The surface of UDP-glycosyltransferase 90A1-like, from Pentapetalae, that the binder covered was largely greasy, with charged residues toward its edges. One target helix offered a nonpolar face ending in a lysine. Beside it lay a loop with two adjacent phenylalanines, a second helix, and a strand carrying an arginine. The binder, a minibinder of 66 residues, laid two of its helices, the first and the third, across this surface. Structures and outcomes alike were computed, so every statement about binding here is a model's prediction and not a laboratory result.

Target sequence: MATSTPPTPPPHAVIFPFMAQGHTIPLLDISKALSSRGLKVTVVTTPQNAPFICSKVSDCSSISISVVPFPRVPDFPRGCKNTASLPSMELLVPFIAATKKMKQPFEALLKEMVERGSRPICVISDFFLSWTLDTCRSFGIPRVVSHGMGVLPMLFLKPFLLWMSNVKRRRFRVL

Starting sequence: DLYEEQLRLAIKIKFAIKNGASEDKIEKAREKLEKFIKKNSKKEDDLPPDVRSFLADVKSFLASLQ

This is the structural model for those sequences.
């Protein structure tokens, strides 16, 4: 124990999935991959989706869950199931538009993280949560969009980790 | 509503891909969205922030399709 210098805190990534299993599961896989590589991960979600996420990551001590309020849209079924009962366009569009009600609570969460010295190096958020781009820009935090199901998360992990290492050293820009 | 129209067009492409629609049907939906984006890109600075953010994500999505 020759040094008195405190350890450098691990880089912090914020993951904000859309509230459907087909969009959530791939981002939880990314969260676990980042966690296994030494990142602190915060998954941002809603009260309704939090129990599902908790059940998937409960054994990962470097993944935490932050809940932001989102009132239910009264006539909208919970989440999209893929095959038997996809919601109509008339229901899905207003539900996605209503996610903008989470903008102010999400800004408060990011502000709190910055104030406590846990500034995220990036936010990875879903295509259906596009308003998060403006929020992240206002904090000067890079935002990476996830386009949903069918993406092979591990194929993009190496370039993302390289990018993060270079952002910490300030030698690269986002790909 | 510009935001909702962009969203409808993007969802059509995503569902067509998920449901295994023909490549011709997917390409026609992509062309419709690309025409919509082209019409609105000339006015990007005048767009509300939520519309502008979604337009950026739609462009990223189309690039991921090639």
């Amino acid at each position: 124990m020759a040094t008195s210098t405190p350890p450098t805190p691990p880089p912090h990534a914020v993951i904000f999935p859309f509230m459907a299993q087909g969009h959530t599961i791939p981002l939880l896989d990314i969260s676990k991959a980042l966690s296994s590589r030494g990142l602190k991960v915060t998954v941002v979600t809603t009260p309704q989706n939090a129990p599902f996420i908790c059940s998937k990551v409960s054994d990962c001590s470097s993944i935490s869950i932050s809940v932001v309020p989102f009132p239910r849209v009264p006539d909208f079924p919970r989440g999209c199931k893929n095959t038997a009962s996809l919601p109509s366009m008339e229901l899905l569009v207003p539900f996605i538009a209503a996610t903008k009600k989470m903008k102010q609570p999400f800004e408060a969460l990011l502000k709190e993280m910055v104030e406590r010295g846990s500034r995220p190096i990036c936010v990875i958020s879903d295509f259906f949560l596009s308003w998060t781009l403006d929020t992240c820009r206002s904090f000067g935090i890079p935002r990476v969009v996830s386009h949903g199901m069918g993406v092979l998360p591990m194929l993009f992990l190496k370039p993302f980790l390289l990018w993060m290492s270079n952002v910490k050293r300030r030698r690269f820009r986002v790909l | 509503d510009l935001y909702e129209e962009q969203l409808r067009l993007a969802i059509k492409i995503k569902f067509a891909i998920k449901n295994g629609a023909s490549e011709d049907k997917i390409e026609k939906a992509r062309e419709k969205l690309e025409k919509f984006i082209k019409k609105n890109s000339k006015k990007e600075d005048d767009l509300p922030p939520d519309v502008r953010s979604f337009l950026a994500d739609v462009k990223s999505f189309l690039a991921s399709l090639q």

In the starting model, the binder's helix 1 placed Leu7 and Ile11 against the target's Met89, Leu92, Val93, Ile96 and Phe128. Its helix 3 placed Phe54, Asp57, Val58 and Phe61 around the target's Phe127. Asp50 and Asp57 of the binder formed salt bridges with Lys100 and Arg143 of the target. Each candidate below was built on the parent sequence, the best design up to that point, and took its place only if it ranked higher.

### Candidate 1: Leu7 and Asp50

The replacements were tryptophan in place of Leu7 and glutamine in place of Asp50. Leu7, on helix 1, had touched the target's Val93, Ile96 and Phe128; Asp50, on helix 3, had paired with Lys100. The candidate ranked far lower, and the parent sequence was kept. Neither new side chain was placed with confidence. Glutamine is polar but uncharged, so loss of the ion pair with Lys100 probably contributed.

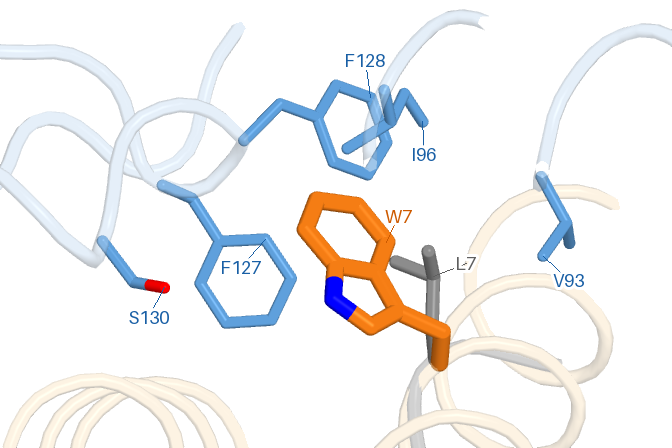
Tryptophan (orange) in place of the binder's Leu7 (gray), laid onto the parent pose, with the target's Val93, Ile96, Phe127, Phe128 and Ser130 in blue. These views use one predicted model apiece and draw its polar contacts as dashes; the text goes by what most predictions agree on, which may be fewer bonds.

### Candidate 2: Lys18 and Asp50

Glutamate in place of Lys18 was combined with tryptophan in place of Asp50. Lys18, near the end of helix 1, had made only slight contact with the target's Leu86, whereas Asp50 held the salt bridge to Lys100. Predicted binding was greatly reduced, and neither replacement was carried forward. Glu18 gained a hydrogen bond to the target's Thr83, and the binder's Ser53 gained one to the backbone of Asp134. Trp50, however, made only glancing contact with Lys100 and Ser130, and Tyr3 and Phe15 lost their contacts. The missing negative charge at position 50 is a likely factor.

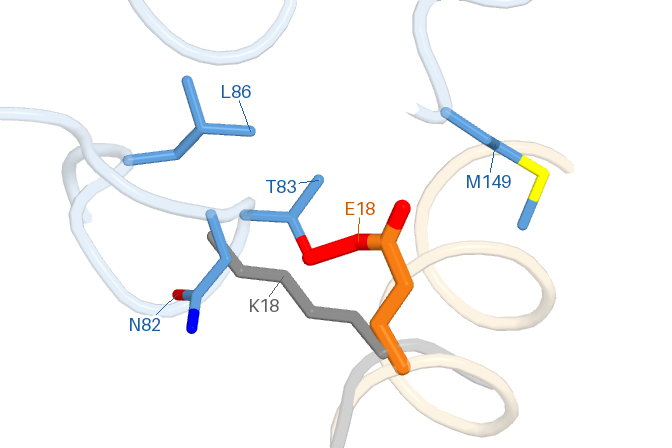
Glutamate in place of the binder's Lys18, with the target's Asn82, Thr83, Leu86 and Met149.

### Candidate 3: Glu4 and Ile11

Tyrosine in place of Glu4 came with valine in place of Ile11, both on helix 1. Glu4 had rested against the target's Val93, and Ile11 against Met89, Leu92 and Phe128. The candidate came out behind in the prediction, though not by a wide margin, and the parent sequence stood. Tyr4 added a contact with Ala97, and the binder's Lys12 gained one with Met89. Val11 touched Val93 but no longer Leu92; its smaller side chain may have filled the greasy site less well.

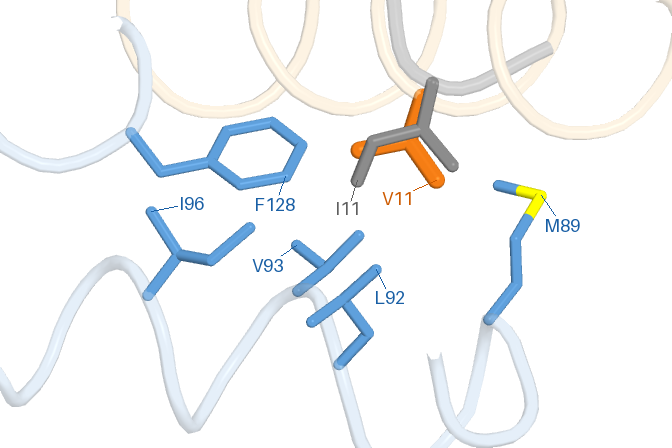
Valine in place of the binder's Ile11, with the target's Met89, Leu92, Val93, Ile96 and Phe128.

### Candidate 4: Asp50 and Ser53

Here glutamine in place of Asp50 was joined by valine in place of Ser53, one turn along helix 3. Asp50 had bridged to the target's Lys100, and Ser53 had sat against Leu133. The pair was predicted to bind far worse, leaving the parent sequence unchanged. Neither residue was confidently positioned in the new model. The loss of charge opposite Lys100 again offers a plausible reason, although the part played by Val53 cannot be separated from it.

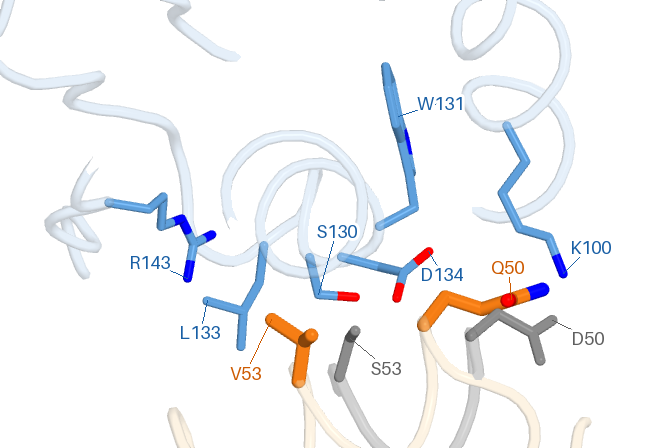
Glutamine in place of the binder's Asp50 and valine in place of Ser53, laid onto the parent pose, with the target's Lys100, Ser130, Trp131, Leu133, Asp134 and Arg143.

### Candidate 5: Leu7 and Phe61

Methionine in place of Leu7 was paired with isoleucine in place of Phe61. Leu7 had touched the target's Val93, Ile96 and Phe128, while Phe61, late in helix 3, had lain against Phe127 and His147. The result was a large drop in the predicted ranking, and both original residues were retained. Met7 kept only Ile96, and Ile61 kept only Phe127. The binder's Lys14 gained a salt bridge with Asp126 and a contact with His147, evidently without making up the difference. Losing an aromatic ring beside Phe127 and His147 may have mattered.

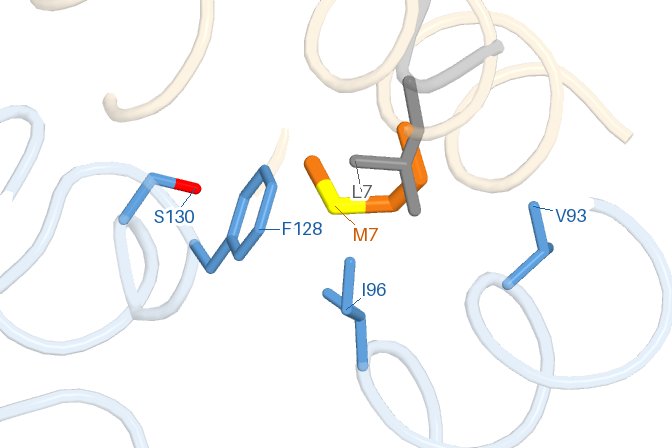
Methionine in place of the binder's Leu7, with the target's Val93, Ile96, Phe128 and Ser130.

### Candidate 6: Arg8 and Ile11

The replacements were glutamine in place of Arg8 and tyrosine in place of Ile11. Arg8 had lain along the target's Met89; Ile11 had touched Met89, Leu92 and Phe128. This candidate ranked far lower, so the parent sequence continued unaltered. The model gave no reliable placement for either new residue. Tyrosine is larger than isoleucine and carries a polar hydroxyl, which may suit this nonpolar site poorly.

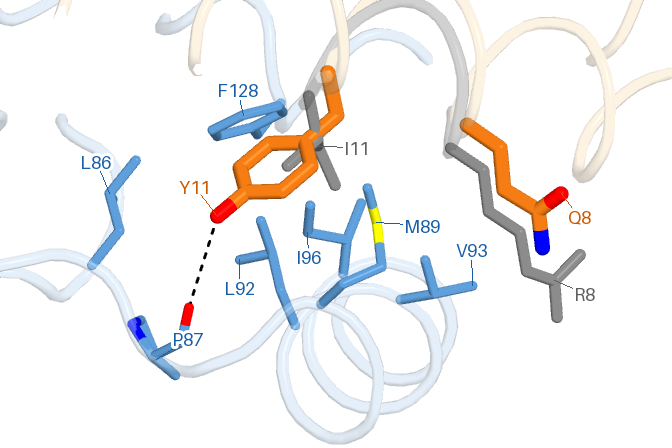
Glutamine in place of the binder's Arg8 and tyrosine in place of Ile11, with the target's Leu86, Pro87, Met89, Leu92, Val93, Ile96 and Phe128.

### Candidate 7: Asp57 and Phe61

Threonine in place of Asp57 was tested with methionine in place of Phe61. Asp57 had formed a salt bridge with the target's Arg143 and touched Phe127, Ser130 and Val145; Phe61 had touched Phe127 and His147. Binding was predicted to diminish sharply, and the parent sequence remained. Contacts for both positions became uncertain. Threonine cannot supply the negative charge that had faced Arg143, a probable part of the loss.

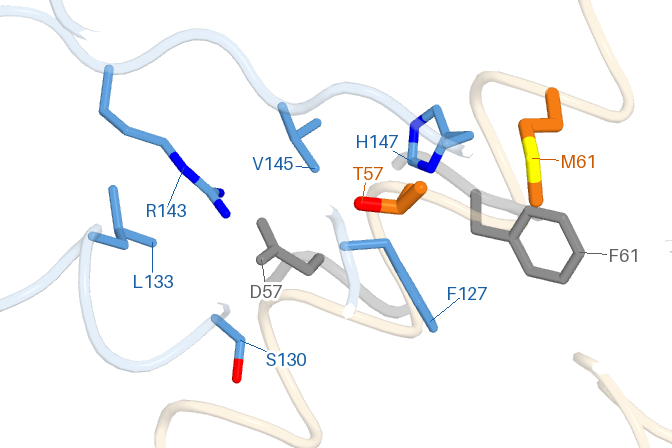
Threonine in place of the binder's Asp57 and methionine in place of Phe61, laid onto the parent pose, with the target's Phe127, Ser130, Leu133, Arg143, Val145 and His147.

### Candidate 8: Arg8 and Asp57

This candidate reversed two charges, with glutamate in place of Arg8 and lysine in place of Asp57. Arg8 had touched the target's Met89, and Asp57 had paired with Arg143. It fell far behind the parent sequence in the prediction, and neither change was kept. No dependable contacts were modelled for either residue. Lysine at position 57 would put a positive charge near the positive Arg143, where repulsion is the expected effect.

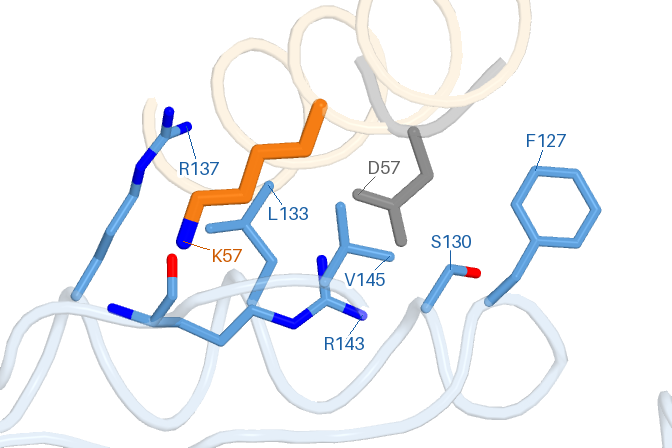
Lysine in place of the binder's Asp57, laid onto the parent pose, with the target's Phe127, Ser130, Leu133, Arg137, Arg143 and Val145.

### Candidate 9: Phe54 and Phe61

Two helix 3 aromatics were altered: tyrosine in place of Phe54 and leucine in place of Phe61. Both had touched the target's Phe127, Phe54 also reaching Ser130 and Phe61 reaching His147. Predicted binding was much reduced, and both phenylalanines stayed. The new side chains had no trustworthy position. At position 61, leucine would remove the ring that had faced Phe127 and His147, which may account for some of the decline.

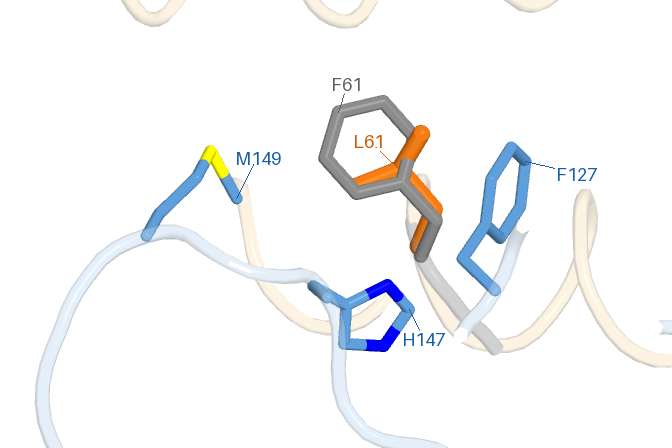
Leucine in place of the binder's Phe61, with the target's Phe127, His147 and Met149.

### Candidate 10: Leu7 and Ile11

Methionine in place of Leu7 accompanied tryptophan in place of Ile11, in the greasy center of helix 1. The old residues had shared the target's Phe128, with Leu7 also touching Val93 and Ile96, and Ile11 touching Met89 and Leu92. The candidate ranked far lower and was set aside. Yet Trp11 gained contacts with Phe18, His23 and Leu86, and Met7 touched Phe127. Tyr3 and Phe15 of the binder lost theirs. The contact count does not explain the result; tryptophan's bulk may have disturbed the neighboring fit.

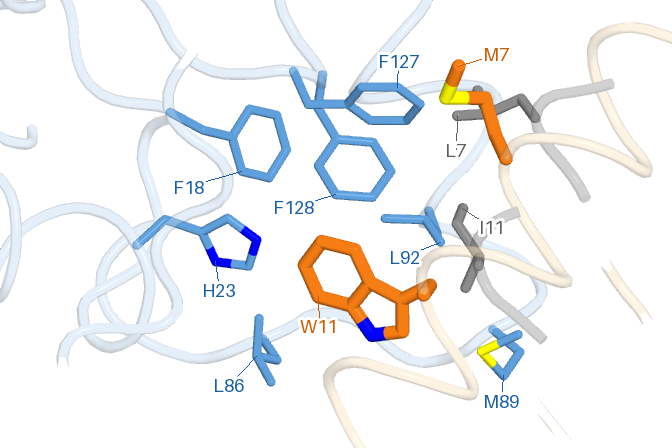
Methionine in place of the binder's Leu7 and tryptophan in place of Ile11, with the target's Phe18, His23, Leu86, Met89, Leu92, Phe127 and Phe128.

### Candidate 11: Phe15 and Asp57

Methionine in place of Phe15 was combined with leucine in place of Asp57. Phe15 had rested on the target's Leu92, and Asp57 had bridged to Arg143. The prediction placed this candidate far behind, and the parent sequence was retained. Neither replacement was located with confidence. Leucine is nonpolar and could not balance the charge of Arg143, a likely contributor.

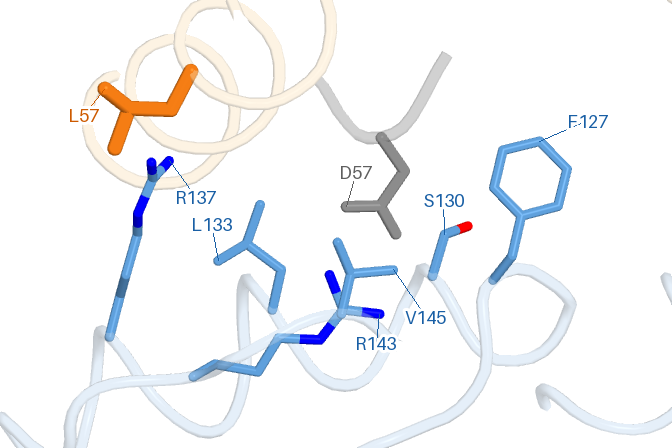
Leucine in place of the binder's Asp57, laid onto the parent pose, with the target's Phe127, Ser130, Leu133, Arg137, Arg143 and Val145.

### Candidate 12: Arg8 and Phe54

Methionine in place of Arg8 came together with isoleucine in place of Phe54. Arg8 had touched the target's Met89, and Phe54 had touched Phe127 and Ser130. Predicted to bind far worse, the candidate left the parent sequence as it was. Both positions lacked a dependable pose, so the contacts do not show which replacement did the harm, or why.

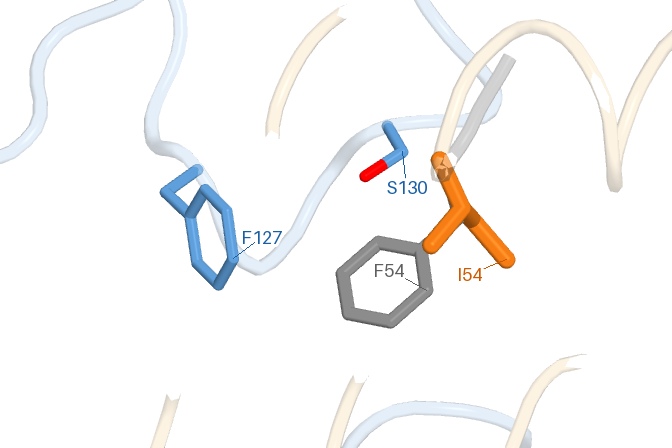
Isoleucine in place of the binder's Phe54, with the target's Phe127 and Ser130.

### Candidate 13: Lys18 and Leu65

Glutamate in place of Lys18 returned, now with tyrosine in place of Leu65 in the binder's terminal loop. Lys18 had only grazed the target's Leu86, and Leu65 had no steady contact. The candidate ranked higher, and Glu18 and Tyr65 both entered the parent sequence. Glu18 lightly touched Thr83, His147 and Met149, Tyr65 still lacked a steady partner, and the binder's Arg8 gained a contact with Val93. These modest shifts do not clearly explain the improvement.

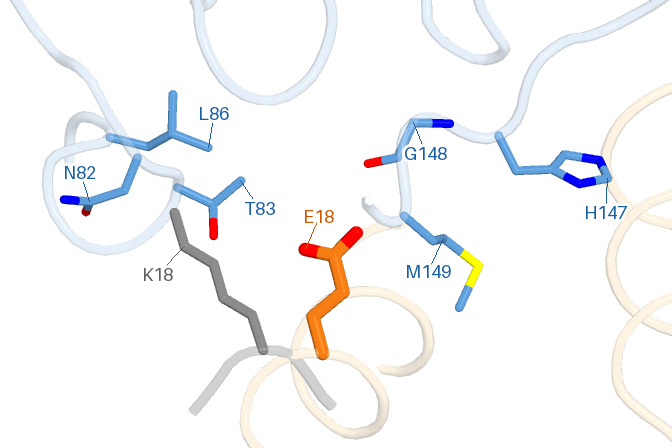
Glutamate in place of the binder's Lys18, with the target's Asn82, Thr83, Leu86, His147, Gly148 and Met149.

### Candidate 14: Phe15 and Ser53

Arginine in place of Phe15 was joined by alanine in place of Ser53. In the new parent sequence, Phe15 touched the target's Leu86 and Leu92, and Ser53 touched Leu133. Predicted binding was greatly reduced, and both replacements were dropped. Arg15 formed hydrogen bonds to the backbone of Leu86 and Pro87, while Ala53 still touched Leu133. The contacts therefore leave the size of the loss unexplained.

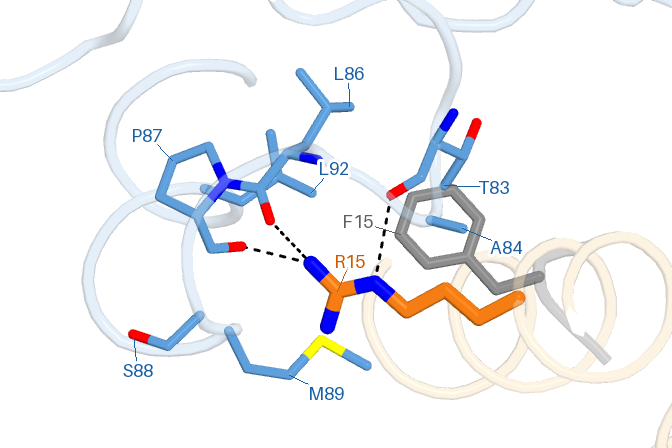
Arginine in place of the binder's Phe15, with the target's Thr83, Ala84, Leu86, Pro87, Ser88, Met89 and Leu92.

### Candidate 15: Tyr3 and Phe15

Tryptophan in place of Tyr3 was tried with arginine in place of Phe15. Tyr3, at the start of helix 1, had touched the target's Ala97 and Lys100; Phe15 had touched Leu86 and Leu92. The pair ranked far lower, and the parent sequence held its place. Neither residue was confidently placed, and no cause can be read from the model.

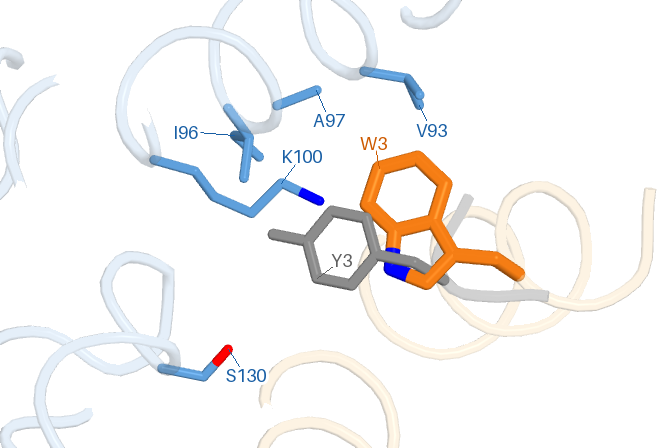
Tryptophan in place of the binder's Tyr3, with the target's Val93, Ile96, Ala97, Lys100 and Ser130.

### Candidate 16: Phe15 and Val58

Arginine in place of Phe15 appeared again, this time beside serine in place of Val58. Phe15 had touched the target's Leu86 and Leu92, and Val58, on helix 3, had touched Phe127. This candidate came out ahead in the prediction, and Arg15 and Ser58 joined the parent sequence. Arg15 formed a hydrogen bond to the backbone of Pro87, Ser58 only brushed Phe127, and the binder's Ser64 gained a hydrogen bond to His147. The added polar contacts may have helped, but Arg15 had made similar bonds in candidate 14, so they were not sufficient by themselves.

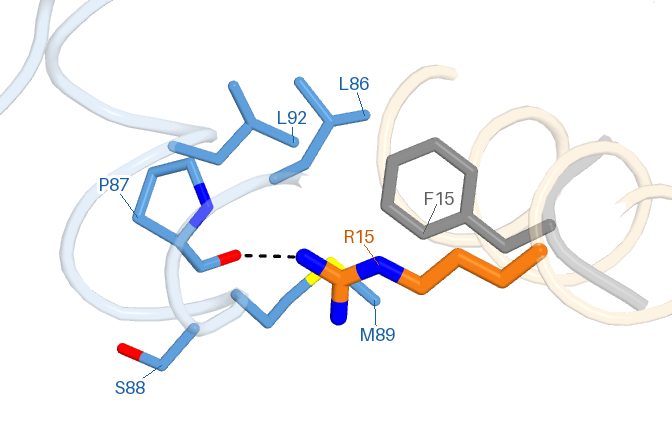
Arginine in place of the binder's Phe15, with the target's Leu86, Pro87, Ser88, Met89 and Leu92.

### Candidate 17: Tyr3 and Phe54

Tryptophan in place of Tyr3 was paired with leucine in place of Phe54. Tyr3 had touched the target's Ala97 and Lys100, and Phe54 had touched Phe127 and Ser130. The combination was predicted to boost binding, and Trp3 and Leu54 were carried forward. Trp3 kept the earlier contacts and added Ile96, Leu54 preserved both of its own, and the hydrogen bond from Ser64 to His147 disappeared. Tryptophan's larger aromatic surface may have helped in this background, although the share owed to Leu54 is unknown.

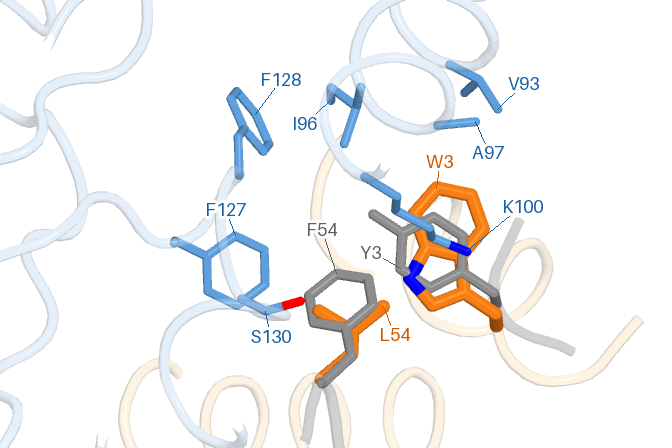
Tryptophan in place of the binder's Tyr3 and leucine in place of Phe54, with the target's Val93, Ile96, Ala97, Lys100, Phe127, Phe128 and Ser130.

### Candidate 18: Arg15 and Ser64

Methionine in place of Arg15 was combined with tyrosine in place of Ser64. Arg15 had bonded to the backbone of the target's Pro87, and Ser64 had lightly touched His147. Predicted binding was essentially unchanged, and the parent sequence was kept. Met15 made slight contacts from Leu86 to Leu92, and Tyr64 touched His147 and Leu152, but the binder's Ser53 lost its hydrogen bond to the backbone of Asp134. Gains and losses may simply have offset one another.

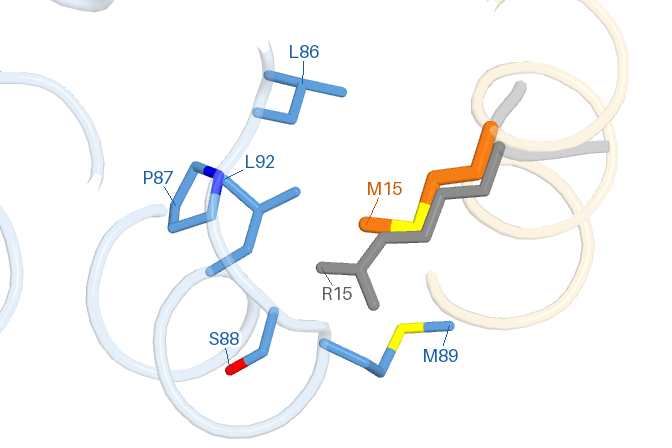
Methionine in place of the binder's Arg15, with the target's Leu86, Pro87, Ser88, Met89 and Leu92.

### The best design and what the target favored

The parent sequence from candidate 17 was the best overall and ranked far higher than the start. It carried Trp3, Arg15, Glu18, Leu54, Ser58 and Tyr65.

Final sequence: DLWEEQLRLAIKIKRAIENGASEDKIEKAREKLEKFIKKNSKKEDDLPPDVRSLLADSKSFLASYQ

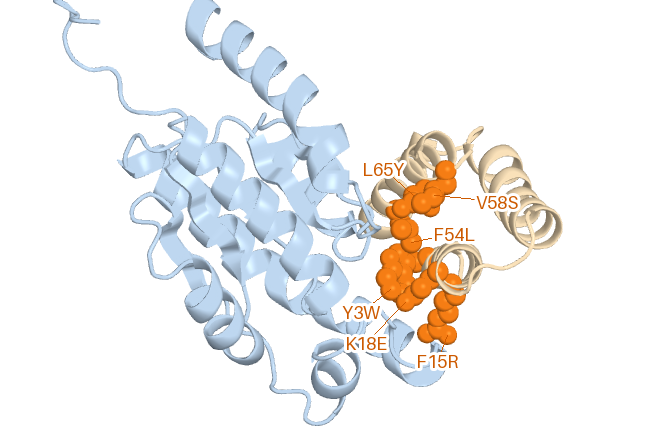
The whole final complex, with the target in pale blue, the binder in pale orange and the side chains that differ from the start as orange spheres.

The predictions favored a binder whose helix 1 kept medium-sized nonpolar residues at its center. Leu7 and Ile11 met the target's Met89, Leu92, Val93, Ile96 and Phe128, and every replacement tried there ranked lower, whether larger, smaller or similar in size. Arg8 was likewise best left alone, though its contacts do not say why. On helix 3, negative charges were favored at Asp50, opposite Lys100, and at Asp57, opposite Arg143; neutral or positive substitutes should be avoided. An aromatic Phe61 was favored against Phe127 and His147, and Ser53 was best retained beside Leu133 and Asp134. Because all of these replacements were tested in pairs, each lesson remains provisional.

Other positions were more tolerant or depended on their surroundings. Position 54 accepted leucine alongside Trp3, while tyrosine and isoleucine appeared only in candidates that ranked far lower. Tryptophan at position 3 and arginine at position 15 each belonged to both losing and winning combinations, so neither is a safe change in isolation. Glu18, Tyr65 and Ser58 came with predicted gains, but their separate contributions were never resolved.